The binder covers a stretch of beta sheet, with an adjoining loop and helix, on the CRISPR-associated endoribonuclease Cas2 of Vibrio breoganii. The structures here are computer models, and the outcomes are predicted from them, not measured.

Target sequence: MIGILCYDICDAKRLQKMHRLACGYGVPMQYSVFLIQLSQAQLTQLAKDIENTIDNKEDNVKIYPIKHIPKEYLSDIGVTVTTDGLILT

Starting minibinder, 88 residues: MSELAKKVRELLARNLEESADEIANLMRENPSFKDRMAILAAAANHFSEVGEFFQELFDAHGESSEEKIDEVIENFASKLRELIKKRQ

The two are predicted to dock like this:
Amino acid sequence: MIGILCYDICDAKRLQKMHRLACGYGVPMQYSVFLIQLSQAQLTQLAKDIENTIDNKEDNVKIYPIKHIPKEYLSDIGVTVTTDGLILT
Amino acid sequence: MSELAKKVRELLARNLEESADEIANLMRENPSFKDRMAILAAAANHFSEVGEFFQELFDAHGESSEEKIDEVIENFASKLRELIKKRQ
Repeated sequence: MIGILCYDICDAKRLQKMHRLACGYGVPMQYSVFLIQLSQAQLTQLAKDIENTIDNKEDNVKIYPIKHIPKEYLSDIGVTVTTDGLILT
Repeated sequence: MSELAKKVRELLARNLEESADEIANLMRENPSFKDRMAILAAAANHFSEVGEFFQELFDAHGESSEEKIDEVIENFASKLRELIKKRQ
């Protein structure tokens, strides 16, 4: 599953924790916007990790599925799509 | 939070249809893919329905097609205006 992970976190400490978490799952396109390519098991784990990081009352985290990433874009940011996920090249 | 994302958040908090046009102009004035992604992501956090435009923006920028990019921006603005109007 390829997707865009977006978040809007109100507290500075939670924001830092969420950013570190996101870096473990995908590559940054912008601060608080990440490209992810995850198996269903990894996506389930990500959801649990997000739940443990955010405040549901004031924070917002969303994942938007996408079908593909244009090859020119991947080349521009130094990312390669593999069967095991995204890697920096 | 990027300065662009803060501006989008402020514009959408006004609950005014005119904000949709201002956000579209923000995308035009900030033509990098990264800046447009920040704008779209901020809007999607407010109205999840506009998340459908992530793929369209990827495709338009990947093709380097100014015509397709303009079409995506116009359709996004139209959708934002619709969503704002429904909340009024």

Mutations are always in the binder. Each mutant is built on the running best, initially the starting design, and compared with it.

Q: Is the G51N, F58Y mutant predicted to bind more or less avidly?

A: Far less avidly. Binder Gly51 only grazes target Tyr64, while binder Phe58 nestles among target Ile4, Met29, Ile66, Ile69, Pro70 and Tyr73. The mutant cannot be placed reliably. A hydroxyl in that greasy patch or added bulk at 51 could be responsible.

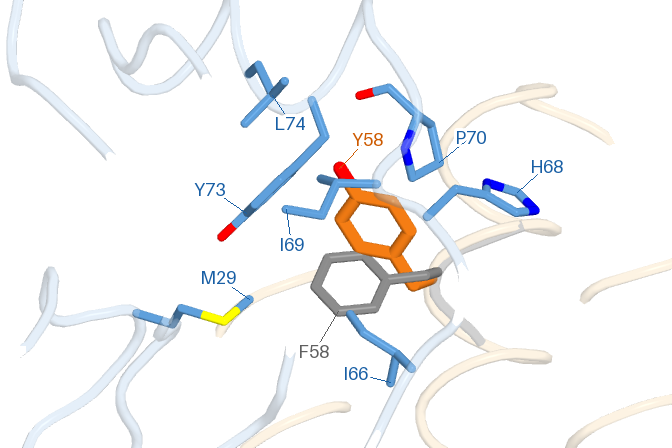
F58Y overlaid on the earlier pose, with the old side chain gray, the new one orange, and target residues including Met29, Ile66 and Tyr73 blue. Only one of the repeated predictions is pictured each time, with dashes for its possible hydrogen bonds; the discussion ignores those that don't recur across predictions.

Q: Does the N45L, S48D mutant hold the target more tightly?

A: Seemingly yes, by a large predicted margin, and both mutations are carried forward. Binder Asn45 makes backbone hydrogen bonds to target Asn60 and Lys62; leucine keeps the first and packs against both residues, plus Cys6 and Tyr7. Binder Ser48 merely rests on target Lys62, whereas aspartate adds a salt bridge to it and a hydrogen bond to target Tyr64. Nonpolar packing and charge pairing may both contribute.

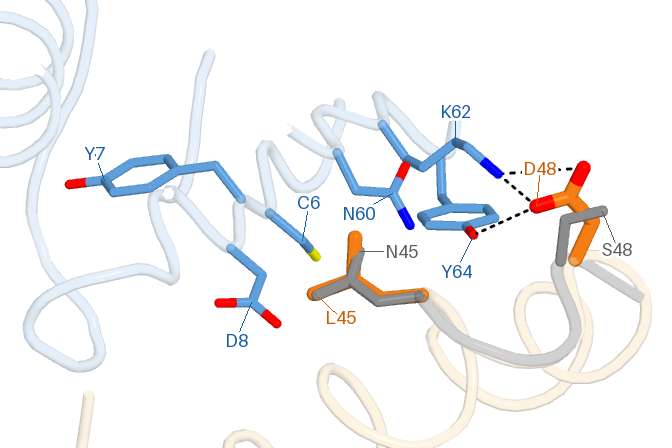
N45L and S48D beside target Cys6, Tyr7, Asn60, Lys62 and Tyr64.

Q: True or false: M37W with A41Y would favor binding.

A: False; predicted binding falls sharply. On helix 3, binder Met37 lies against target Ile4 and Met29, and binder Ala41 against target Cys6 and Val33. No dependable complex emerges for the mutant, perhaps because two large rings cannot fit so close to the sheet.

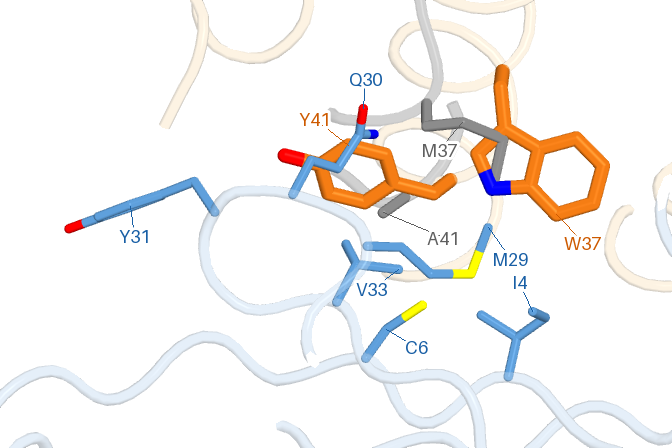
M37W and A41Y near target Ile4, Cys6, Met29 and Val33.

Q: Does A44V with G62R raise, lower or preserve predicted binding?

A: It lowers it. Binder Ala44 packs against target Tyr64 and makes a backbone hydrogen bond to it; valine loses both, possibly because its branch needs more room. Arginine at 62 leans on target Pro70, which glycine hardly reaches, but the pair is still a net loss.

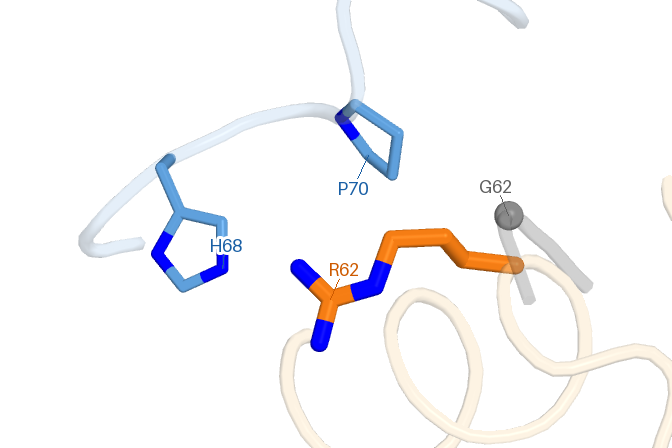
G62R beside target His68 and Pro70.

Q: Does V72I raise predicted binding?

A: It doesn't; binding is about flat. On helix 5, neither valine nor isoleucine keeps in touch with the target. Binder Lys34 loses its backbone hydrogen bond to target Gln30 at no evident cost.

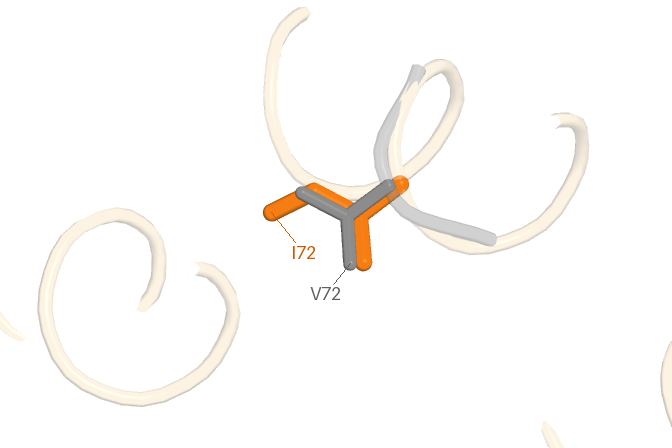
V72I, with no target residue near enough to draw.

Q: True or false: K34R with F54W would cost some binding.

A: False; predicted binding is retained, and the running best stands. Arginine keeps lysine's backbone hydrogen bond to target Gln30 and adds packing there. Tryptophan covers target Ile4, Cys6 and Tyr64 as phenylalanine does, suggesting that this patch accepts a larger aromatic.

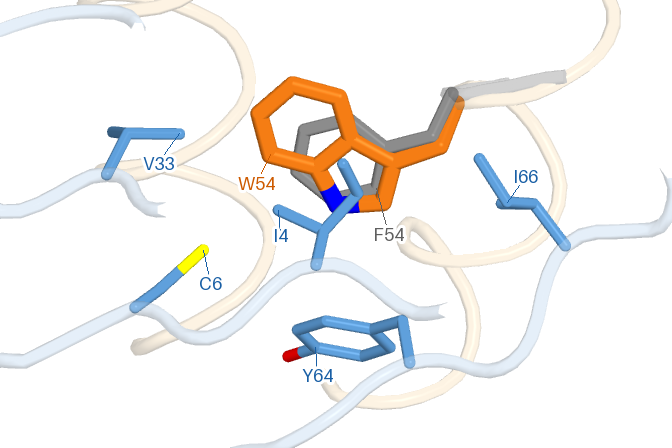
F54W against target Ile4, Cys6 and Tyr64.

Q: Should we expect the A38L, F54L mutant to bind more or less avidly?

A: Less avidly, by prediction. Leucine at 38 meets target Gln30 just as alanine does. Leucine at 54 keeps target Tyr64 but loses Ile4 and Cys6, so a broad ring may span these strands better, though neither mutation is tested alone.

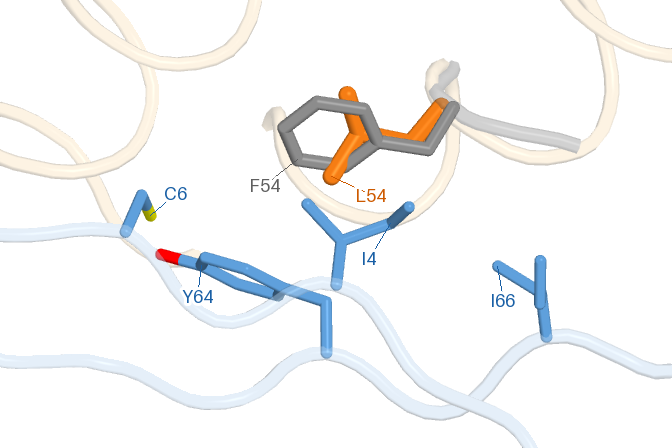
F54L near target Ile4, Cys6, Tyr64 and Ile66.

Q: Does the K34M mutant grip the target more tightly?

A: Seemingly not; its modelled grip loosens. Methionine exchanges lysine's backbone hydrogen bond to target Gln30 for packing against target Met29, Tyr73 and Ile77. That bond disappears harmlessly with V72I, so the contacts do not readily explain the decline.

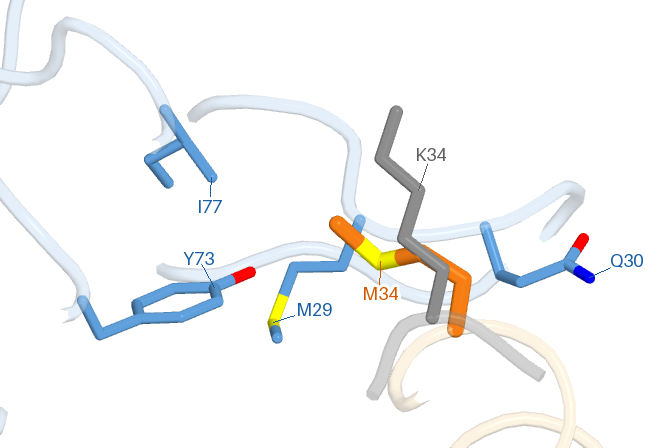
K34M with target Met29, Gln30, Tyr73 and Ile77.

Q: True or false: relative to the running best, A41N would favor binding.

A: False; it is predicted to disfavor binding strongly. The methyl of binder Ala41 tucks against target Cys6 and Val33, and with asparagine the binder finds no convincing placement. As A41Y also hints, this nonpolar spot probably has little spare room.

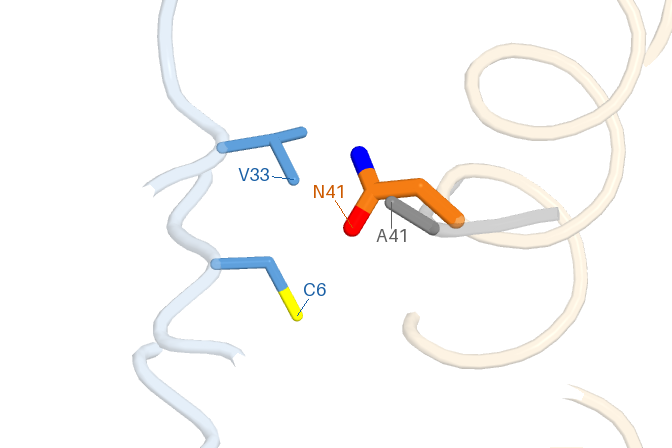
A41N facing target Cys6 and Val33.

Q: Is binding expected to rise, fall or hold with K34D and M37T?

A: It roughly holds, and neither mutation is kept. Aspartate retains the backbone hydrogen bond to target Gln30 and packs against it, despite the reversed charge. Threonine gives up methionine's packing on target Ile4 and Met29, only skimming Met29 and Val33. That packing may be dispensable, unless aspartate compensates.

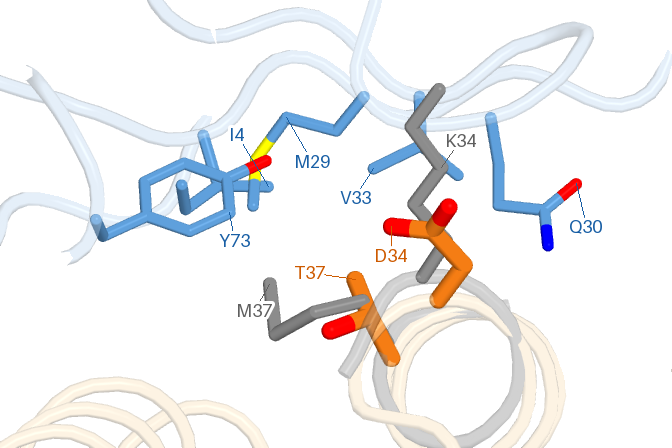
K34D and M37T near target Ile4, Met29, Gln30 and Val33.

Q: Does D59N with G62L raise computed binding?

A: It doesn't; it lowers it. Binder Asp59 hydrogen-bonds to target His68, which neutral asparagine only brushes. Leucine at 62 gains packing on target Pro70, while binder Phe58 loses target Met29 and Leu35. Either the missing bond or bulk replacing glycine could be the cause.

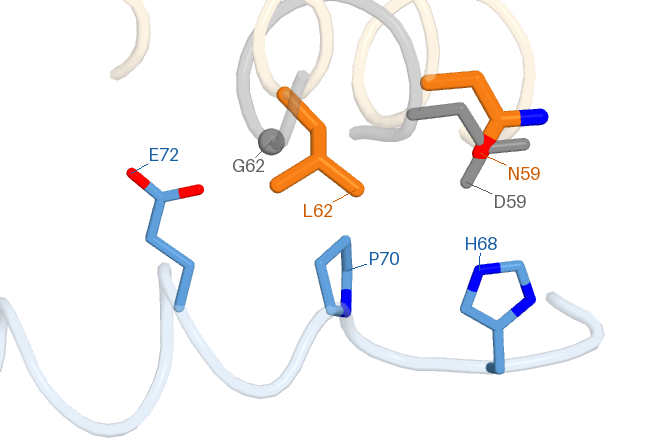
D59N and G62L beside target His68, Pro70 and Glu72.

Q: True or false: L45Y with F58L would cost some binding.

A: True; much predicted binding is lost. Tyrosine at 45 gains hydrogen bonds to the backbone of target Tyr7 and Asp8 but leaves Lys62. Leucine at 58 reaches only target Pro70 and Tyr73, abandoning most of phenylalanine's hydrophobic patch. Their effects cannot be separated.

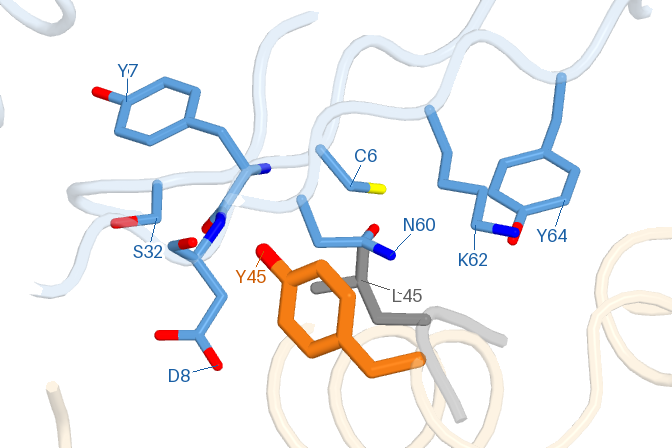
L45Y among target Cys6, Tyr7, Asp8, Asn60 and Lys62.

Q: Would the F33Y, F54Y mutant bind more or less avidly?

A: Far less avidly, in the model. At 33, tyrosine keeps target Tyr73 but trades Met29 for a hydrogen bond to target Asp76. At 54 it loses target Cys6, and binder Ala44 and Asp48 lose their hydrogen bonds to target Tyr64. A hydroxyl pressed against the sheet may be unsettling its neighbors.

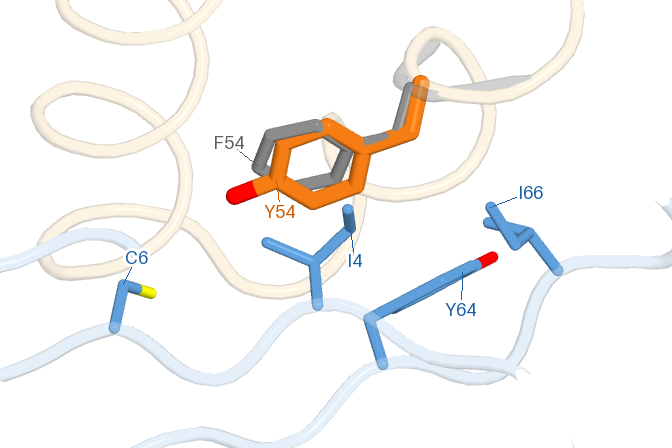
F54Y near target Ile4, Cys6 and Tyr64.

Q: Does the S2V, F33L mutant hold on more tightly?

A: Seemingly yes; predicted binding improves, and both mutations join the running best. Binder Ser2 scarcely meets target Gln30, and valine makes no lasting contact. Leucine at 33 sits against target Met29 and Tyr73, like phenylalanine, while binder Arg9 gains packing on target Asp8. Leucine may fit more comfortably, but the contacts don't settle which mutation helps.

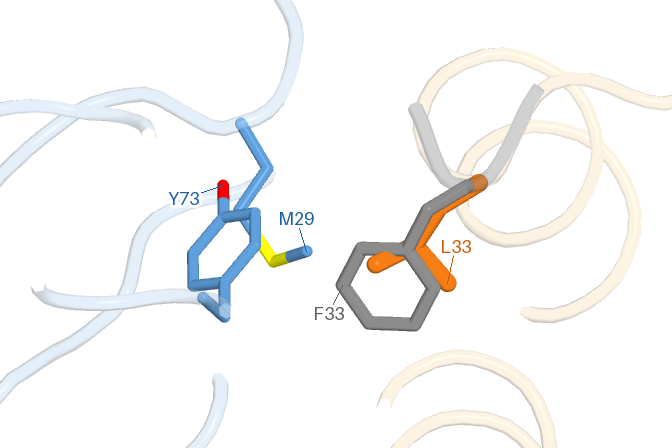
F33L against target Met29 and Tyr73.

Q: True or false: K34G would favor binding.

A: True, as predicted, and it is carried forward. Lysine packs against target Gln30 and makes a backbone hydrogen bond to it, whereas glycine just grazes target Met29 and Gln30. No new contact explains the gain; removing a long side chain may let helix 3 settle more easily.

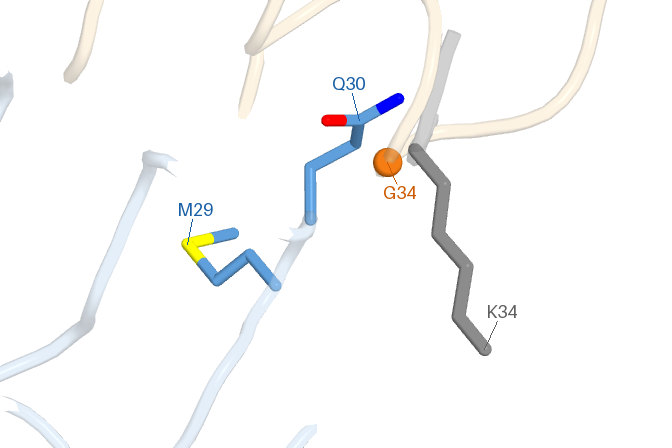
K34G beside target Met29 and Gln30.

Q: Does M1S raise, lower or preserve modelled binding?

A: It preserves it, and is not kept. Serine packs against and hydrogen-bonds to target Gln30, which methionine hardly touches. A bond from a presumably mobile chain end may be worth little in competition with water.

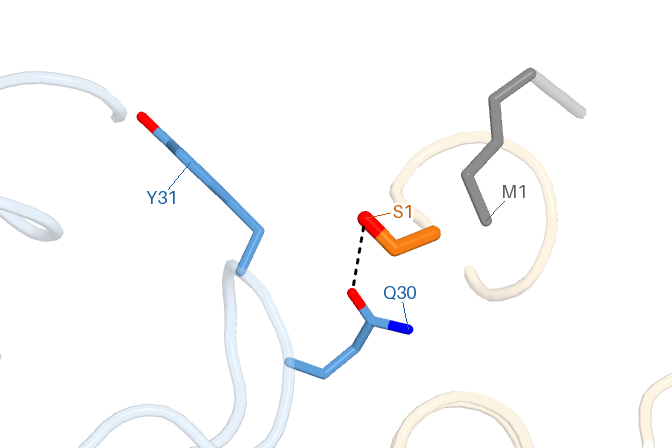
M1S near target Gln30 and Tyr31, with the old binder overlaid on the new pose.

Q: Is F58M predicted to raise binding?

A: No; binding is about level, so phenylalanine stays. Methionine keeps target Ile66 and Pro70 but loses Met29, Leu35, Ile69 and Tyr73, while binder Met37 gains target Ile4. A flexible nonpolar chain apparently suffices, so lost contacts alone may not explain the earlier mutant containing F58L.

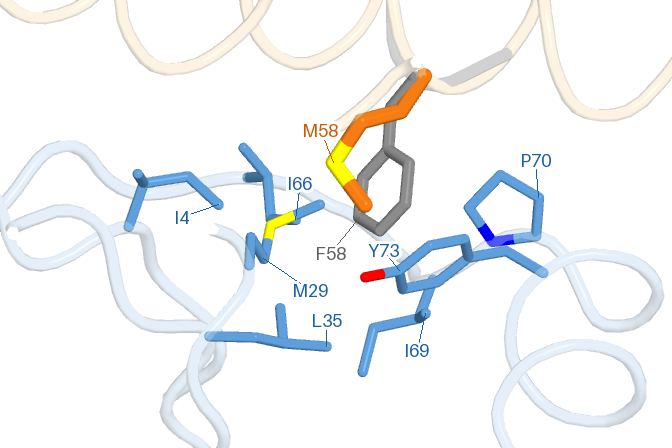
F58M among target Ile4, Met29, Ile66, Pro70 and Tyr73.

Q: True or false: L45Q would cost some binding.

A: True; computed binding drops. Leucine lies across target Cys6, Tyr7, Asn60 and Lys62, but glutamine meets only Asn60 and loses the backbone hydrogen bond to it. Binder Asp48 also stops packing against target Lys62. This single mutation suggests that leucine's nonpolar surface matters here.

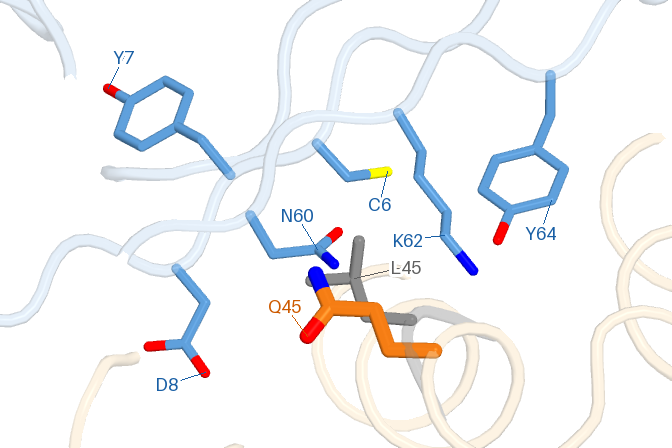
L45Q beside target Cys6, Tyr7, Asn60 and Lys62.

The best design overall carries S2V, F33L, K34G, N45L and S48D, and is predicted to bind far better than the start, with a confidently modelled interface.

Final sequence: MVELAKKVRELLARNLEESADEIANLMRENPSLGDRMAILAAAALHFDEVGEFFQELFDAHGESSEEKIDEVIENFASKLRELIKKRQ

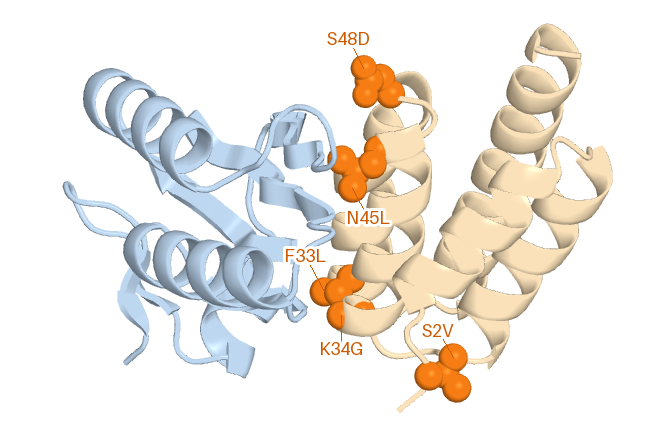
The final complex, with the target pale blue, the binder pale orange and side chains that differ from the start as orange spheres.

The predictions favor a binder whose helices 3 and 4 lay nonpolar side chains across the target: leucine at 45, phenylalanine or perhaps tryptophan at 54, phenylalanine or methionine at 58, and small alanines at 41 and probably 44. Polar pairs surround them, with binder Asp48 meeting target Lys62 and Tyr64, binder Arg9 meeting target Asp8, and binder Gln55 and Asp59 meeting target His68. Glycine is favored at 34, as is leucine at 33 together with valine at 2.

The clearest things to avoid are asparagine at 41, glutamine at 45 and methionine at 34. Paired mutations also caution against tyrosine or leucine at 54 and 58, and against extra bulk at 41, 44 and 62. On this surface, added contacts alone do not ensure better predicted binding.